Antibody design against a DUF4351 domain-containing protein

The site on this DUF4351 domain-containing protein from Desulfuromonadaceae posed a problem of mixed chemistry. Its largely helical surface set aromatic and aliphatic side chains among charged ones, so an antibody Fv had to cover greasy patches while accommodating their polar neighbors. All structures here were modeled, and every binding effect is a prediction drawn from them rather than a measurement.

Target sequence: MKHLTRFGILRLQFLQSCKPELLQEMQHAGALEDHLVSSQRSAEWELDQLIFAGMEEEEAELFILNEYIMA

Starting Fv: VH: EVQLVESGGGLVQPGGSLRLSCAASGFTFSSSIMHWVRQAPGKGLEWVASIIIKFSRTSYADSVKGRFTISADTSKNTAYLQMNSLRAEDTAVYYCARATYRSFDYWGQGTLVTVSS VL: DIQMTQSPSSLSASVGDRVTITCRASQSISDYLAWYQQKPGKAPKLLIYSDDDLESGVPSRFSGSRSGTDFTLTISSLQPEDFATYYCQQYDSAPLTFGQGTKVEIK

Folding the sequences together gives this model.
Amino acid sequence: MKHLTRFGILRLQFLQSCKPELLQEMQHAGALEDHLVSSQRSAEWELDQLIFAGMEEEEAELFILNEYIMA
Amino acid sequence: EVQLVESGGGLVQPGGSLRLSCAASGFTFSSSIMHWVRQAPGKGLEWVASIIIKFSRTSYADSVKGRFTISADTSKNTAYLQMNSLRAEDTAVYYCARATYRSFDYWGQGTLVTVSS
Amino acid sequence: DIQMTQSPSSLSASVGDRVTITCRASQSISDYLAWYQQKPGKAPKLLIYSDDDLESGVPSRFSGSRSGTDFTLTISSLQPEDFATYYCQQYDSAPLTFGQGTKVEIK
């Protein structure tokens, strides 16, 4: 498992708690690590873009959680 | 497959206007971040403008601010660059590109804008 | 604004040579650094993202590395199809900025 940052850990925890069948499907397909890395990198980068473009941090983070973490 | 197709380039006189289009397919356009990047003949790449489509949040290079407007129409999966008050130094090939955490992973083939008397 | 200083502006090399191109950011950009290849008359093509991640379909002779704000693109064994201009680009923050490019000519 690659080193995960905060958003990657949050995505894993969400899958474990709320979507365990999806987690198992990704594990079986060998796709889990790539999914978690893609989720965290997308979340981190897009959060920075939203904030730089002037969105308030709390609003931006809520959007990112909904789009990449709790989807 | 992801495709981006620019159109709308041509010859225009200084002070004139053009609107460029970037037709997108193969990905979810409405949640995308799109950019315009230009390249003057024989020169390097210059970022022009970006739009975070979901929120219509835009940004512009200083060289075009106040003259160019980036926009998107999600019903047509198309981004636009409205170019007003064109100058000779705006002569370039204009590319649209999709941005992700992988930077510009897909580019169109470009459309040529020539600003000349 | 973040300036990207790329060197050299051009180089000539033989097939099989190891080629290195460098790019320095004027401030920290984390790993938000990409390398592009552009052939005459074509759009740029992404080679490397996140300073050292190889884009799918790109030959393994291409690699990227980072030391602080200094970034390097390496072609381990130059091939005839590698004749092109190479650009670095930071995508940490707007305005997004490119290096001025490195033209690689095959002898």

Numbering runs sequentially along each chain, and antibody residues are marked heavy or light. At the start, both chains surrounded the target's Trp45, heavy CDR-H2 covered its Leu50, Met55 and Phe63, and light CDR-L3 met its Gln49 and Phe52. Each design was made from, and compared with, the best so far, called the parent.

In silico, heavy Arg57→Tyr should raise affinity for the target. The CDR-H2 arginine had packed on the target's Ala53 and Met55 and hydrogen-bonded to the Ala53 backbone. Tyrosine gave up that bond but kept the packing and added Leu50, while heavy Tyr101 gained contact with the target's Ser38. A ring probably suited this nonpolar patch better than a charge did. This design became the parent.

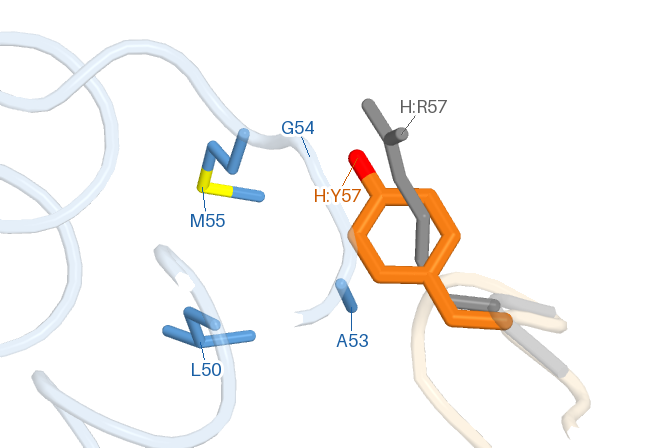
Heavy Arg57→Tyr beside target Leu50, Ala53 and Met55, with the old side chain gray, the new one orange and target residues blue. These views use one predicted model apiece and draw its polar contacts as dashes; the description keeps to bonds found in a majority of the models.

Against the parent, light Tyr32→Glu likely lost on binding by a wide margin. The CDR-L1 tyrosine had rested on the target's Trp45, and with glutamate the complex could not be modeled reliably. A carboxylate was presumably a poor substitute for a ring against the indole. The parent stood.

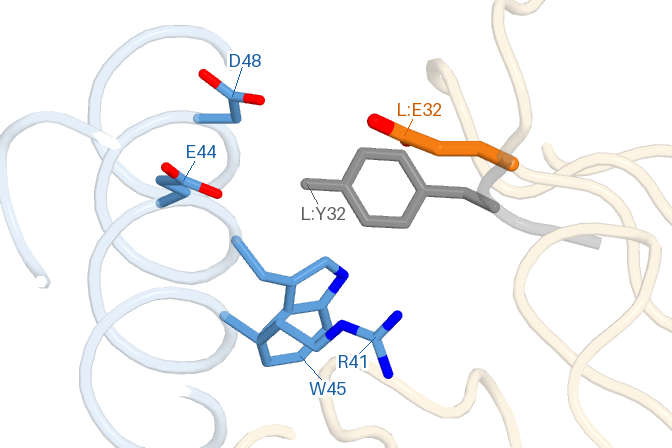
Light Tyr32→Glu with target Arg41, Glu44, Trp45 and Asp48.

Heavy Phe55→Leu/light Asp92→Lys was predicted to be strongly detrimental to binding. Heavy Phe55 had spanned the target's Leu50, Met55 and Phe63, whereas light Asp92 only grazed its Gln49 in this parent. No dependable pose emerged, so the smaller hydrophobe and the charge reversal could not be judged separately. Neither was kept.

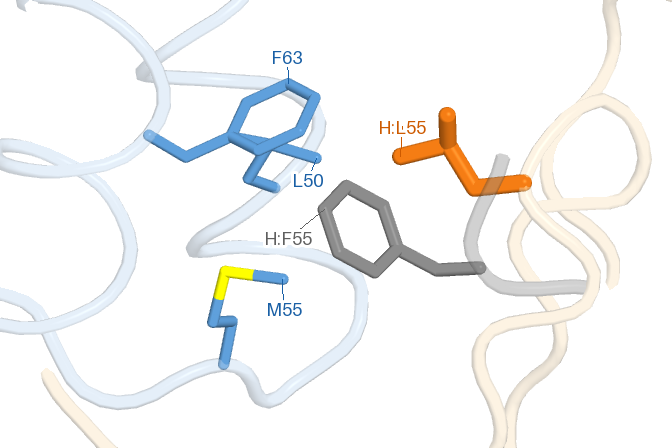
Heavy Phe55→Leu with target Leu50, Met55 and Phe63.

Light Ala94→Phe was computed to lower affinity sharply. The CDR-L3 alanine had just brushed the target's Phe52. A second aromatic ring might have paired with it, but the model found no settled arrangement, perhaps because the loop had little room for the bulk. Alanine stayed.

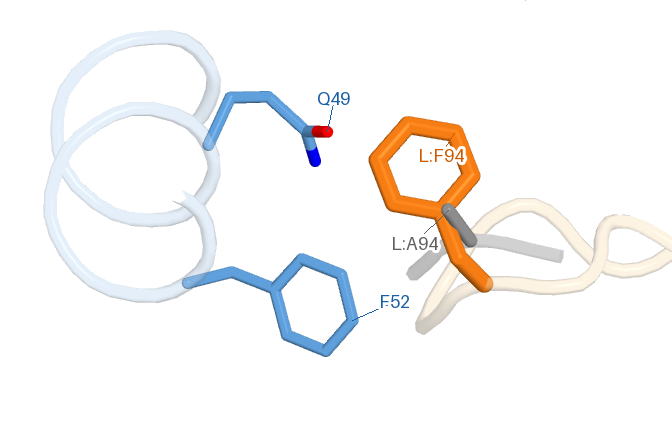
Light Ala94→Phe near target Gln49 and Phe52.

Light Tyr91→Leu likely lost heavily to the parent on binding. This CDR-L3 tyrosine had packed on the target's Trp45 and hydrogen-bonded to it through the backbone. Leucine could in principle keep such a bond, yet its placement was uncertain, which suggested that the broad ring mattered beyond simple greasiness. The mutation was dropped.

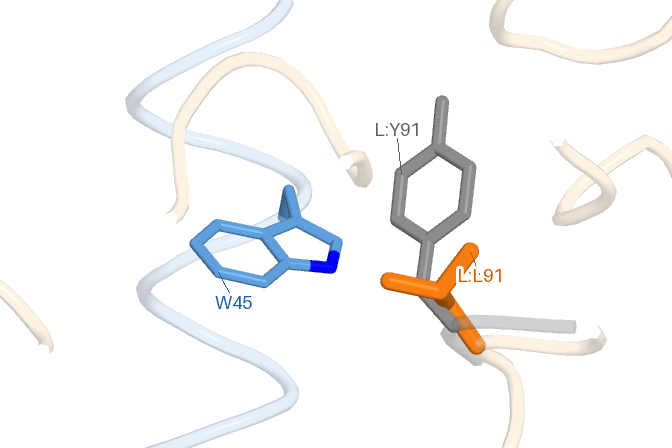
Light Tyr91→Leu beside target Trp45, with the variant laid onto the earlier design's pose.

Relative to the parent, light Tyr32→Asp was likely very detrimental to binding. Like glutamate, aspartate replaced the ring on the target's Trp45 and left no trustworthy pose. Both acids may also have been repelled by the target's nearby Glu44 and Asp48. Tyrosine remained.

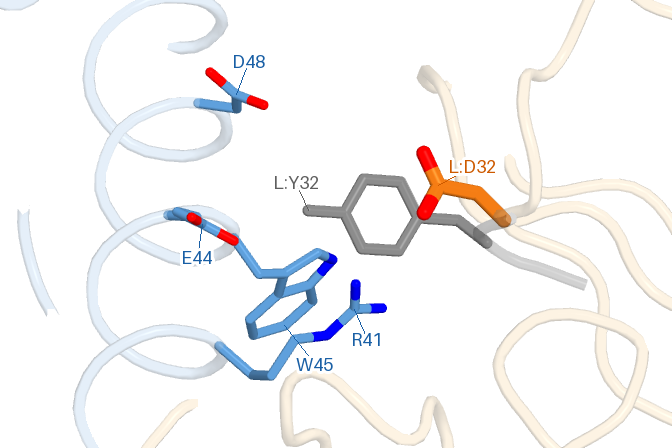
Light Tyr32→Asp overlaid on the earlier design's pose, with target Arg41, Glu44, Trp45 and Asp48.

In the model, heavy Ser31→Arg raised affinity. The CDR-H1 serine had scarcely reached the target's Glu67, while arginine packed against it and formed a salt bridge. Length and positive charge together appeared to turn a marginal contact into a useful one. This design became the parent, carrying heavy Tyr57 with it.

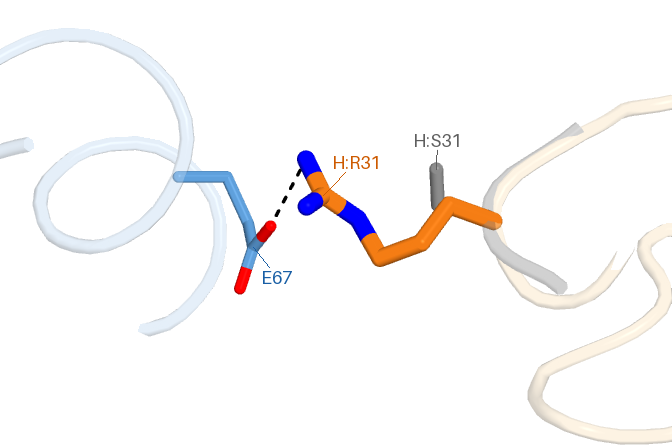
Heavy Ser31→Arg beside target Glu67.

Heavy Tyr101→His/light Tyr32→His likely bound far less well than the parent. Heavy Tyr101, in CDR-H3, had lain across the target's Arg41, Ser42 and Trp45, and light Tyr32 had also touched Trp45. With both changed, the binding mode was unresolved. The smaller, more polar rings may have covered the indole too thinly, though the share of each was unknown. Both tyrosines were retained.

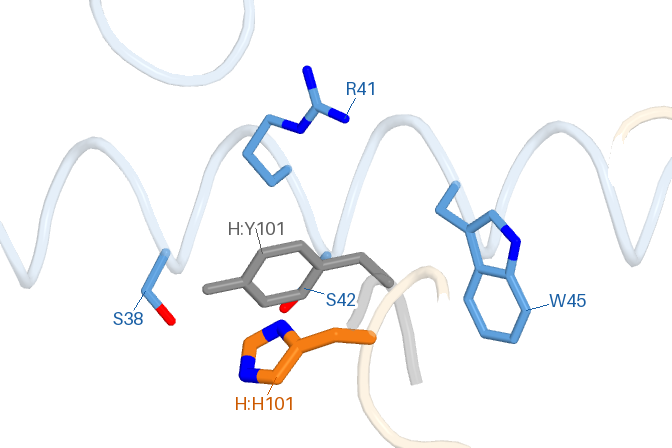
Heavy Tyr101→His laid onto the earlier design's pose, with target Ser38, Arg41, Ser42 and Trp45.

Heavy Lys54→Leu/heavy Tyr101→Asp was expected to be highly detrimental to binding. The CDR-H2 lysine had packed on the target's Phe63, and the tyrosine on its Arg41, Ser42 and Trp45. Leucine beside Phe63 and an acid beside Arg41 were chemically plausible, but no credible complex resulted. Losing another ring from Trp45 was a possible cause that this pair could not isolate. The parent was unchanged.

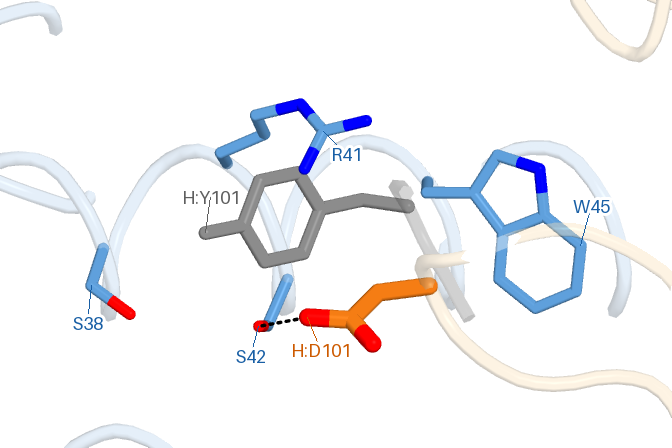
Heavy Tyr101→Asp with target Ser38, Arg41, Ser42 and Trp45.

In silico, light Ser93→Gly should leave affinity about the same. The CDR-L3 serine had packed on the target's Phe52, whereas glycine made only a faint contact with its Gln49. The serine side chain therefore seemed to contribute little. With no gain, the mutation was not carried forward.

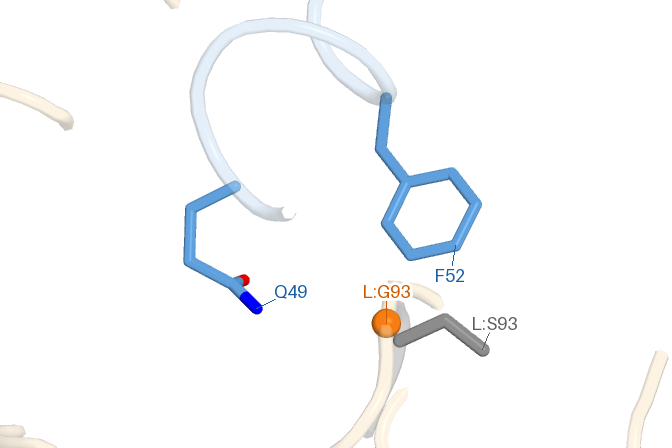
Light Ser93→Gly near target Gln49 and Phe52.

Against the parent, heavy Tyr57→Trp/light Asp92→Ser likely lost badly on binding. Heavy Tyr57 had fitted against the target's Leu50, Ala53 and Met55, and light Asp92 had made a backbone hydrogen bond to its Gln49. The variant could not be placed with confidence. Tryptophan may have been too large, or serine may have altered the loop, and both were discarded.

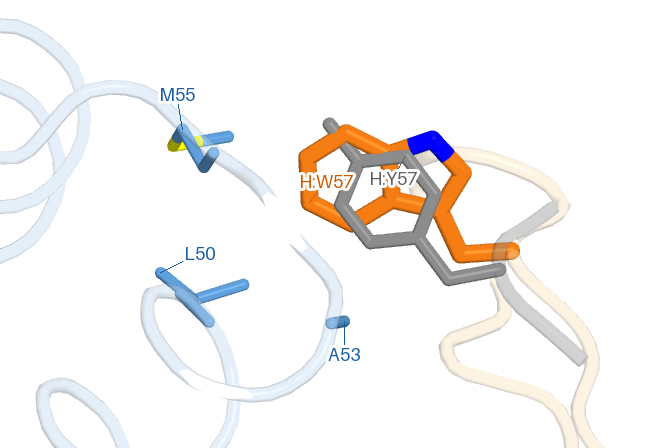
Heavy Tyr57→Trp with target Leu50, Ala53 and Met55.

Light Asp92→His/light Ser93→Met was likely beneficial for binding. Histidine preserved the backbone hydrogen bond to the target's Gln49 and added packing on its Phe52, which methionine also touched, as serine had. Fuller cover of that ring was a reasonable explanation, as was removing an acid near the target's Asp48, but neither mutation could be credited alone. Both passed into the new parent.

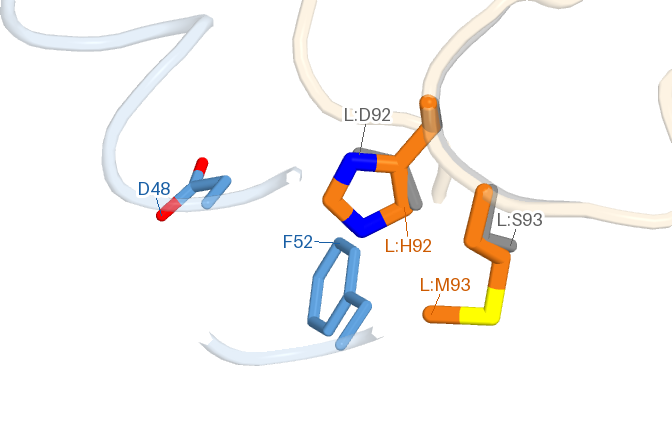
Light Asp92→His/light Ser93→Met with target Asp48 and Phe52.

Heavy Ile52→Arg/light Ala94→Phe was predicted to cut affinity steeply. The CDR-H2 isoleucine had packed on the target's Gln49 and Leu50. Arginine instead lay against its Glu46, Phe63 and Glu67, forming salt bridges with both acids. Light Phe94 touched Gln49 where alanine had made no consistent contact, but heavy Ile33 lost its own contact with Gln49. The new interactions apparently did not repay the lost packing, and the parent stood.

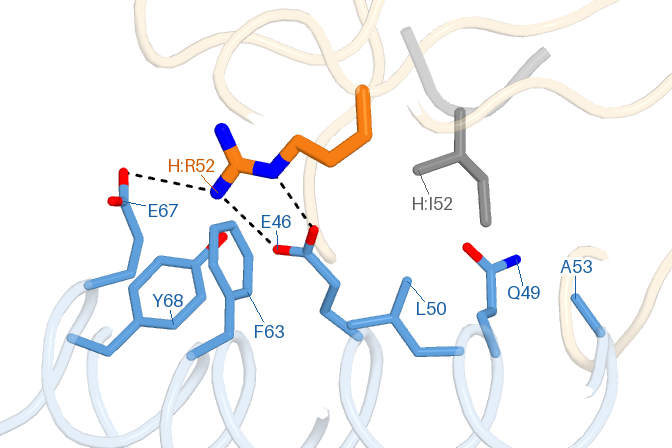
Heavy Ile52→Arg in the double mutant, with target Glu46, Gln49, Leu50, Ala53, Phe63 and Glu67.

On its own, heavy Ile52→Arg likely lost to the parent on binding by a large margin. Arginine again left the target's Gln49 and Leu50, pairing with its Glu46 and packing on its Phe63. Heavy Ile33 came away from Gln49, and heavy Ala99 from the target's Trp45. This mutation was thus enough for a large predicted loss, probably because the compact isoleucine helped seat the surrounding interface. Isoleucine was kept.

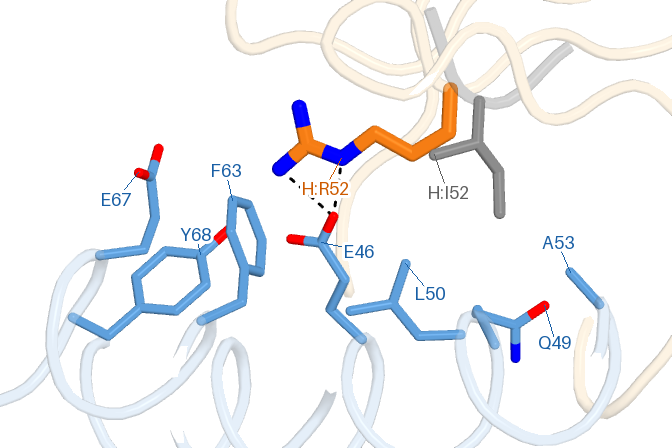
Heavy Ile52→Arg alone, with target Glu46, Gln49, Leu50, Ala53, Phe63 and Glu67.

Light Ala94→Phe, made alone in this parent, was likely detrimental to binding. Alanine had no stable target contact, and phenylalanine merely skimmed the target's Gln49 and Phe52, while heavy Tyr57 lost its packing on the target's Leu50. The ring seemed to disturb the fit without finding a surface of its own. It was not adopted.

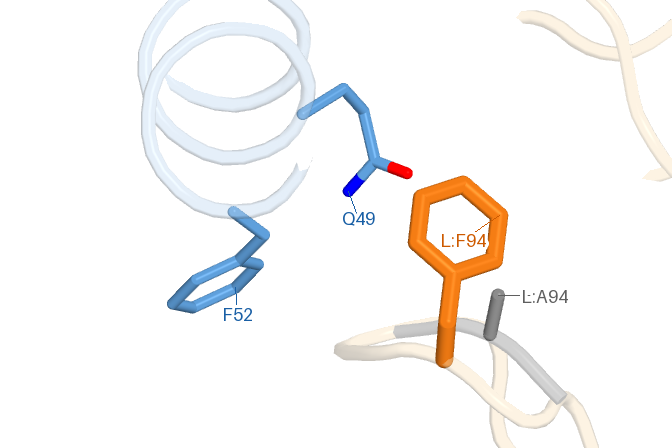
Light Ala94→Phe in the later parent, near target Gln49 and Phe52.

In silico, heavy Phe55→Ile should lower affinity. Isoleucine held the target's Leu50 and Met55 but no longer reached its Phe63. Heavy Ile52 and heavy Tyr57 both lost Leu50, and heavy Arg31 lost its salt bridge to the target's Glu67, although heavy Lys54 gained bridges to Glu46 and Glu67. As the earlier leucine pair had hinted, an aliphatic side chain probably could not fill the ring's place. The parent stood.

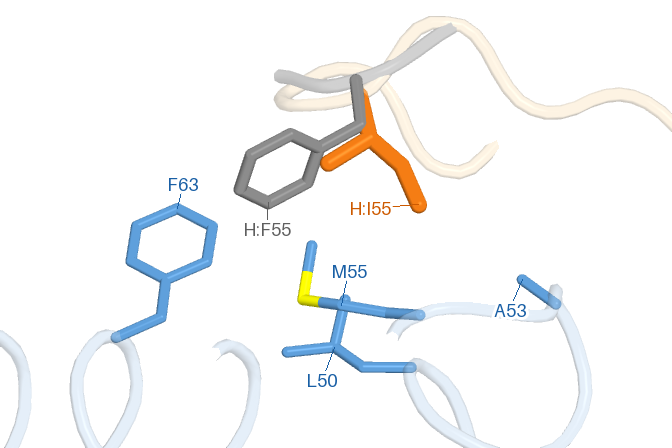
Heavy Phe55→Ile with target Leu50, Ala53, Met55 and Phe63.

The best design overall was heavy Ser31→Arg/heavy Arg57→Tyr/light Asp92→His/light Ser93→Met. It had a confidently modeled interface and was predicted to bind far better than the starting antibody.

Final Fv: VH: EVQLVESGGGLVQPGGSLRLSCAASGFTFSRSIMHWVRQAPGKGLEWVASIIIKFSYTSYADSVKGRFTISADTSKNTAYLQMNSLRAEDTAVYYCARATYRSFDYWGQGTLVTVSS VL: DIQMTQSPSSLSASVGDRVTITCRASQSISDYLAWYQQKPGKAPKLLIYSDDDLESGVPSRFSGSRSGTDFTLTISSLQPEDFATYYCQQYHMAPLTFGQGTKVEIK

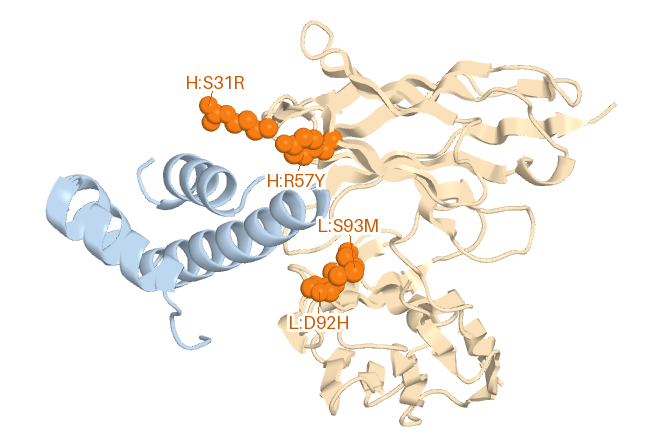
The whole final complex, with the target pale blue, the antibody pale orange and side chains that differ from the start as orange spheres.

The predictions favored aromatic cover for the target's Trp45, supplied by light Tyr32, light Tyr91 and heavy Tyr101, with heavy Ile33 and Ala99 alongside. Around the target's Leu50, Met55 and Phe63, they favored a compact hydrophobe at heavy 52, phenylalanine at heavy 55 and tyrosine at heavy 57. The target's Phe52 was best served by light His92 and Met93 together, with the backbone bond to Gln49 intact and a small residue at light 94. Charge suited the flanks, where heavy Arg31 paired with the target's Glu67 and light Asp31, never varied, with its Arg41. The models argued against acids at light 32, smaller replacements for the rings, bulk at light 94, and salt bridges gained at the expense of central packing.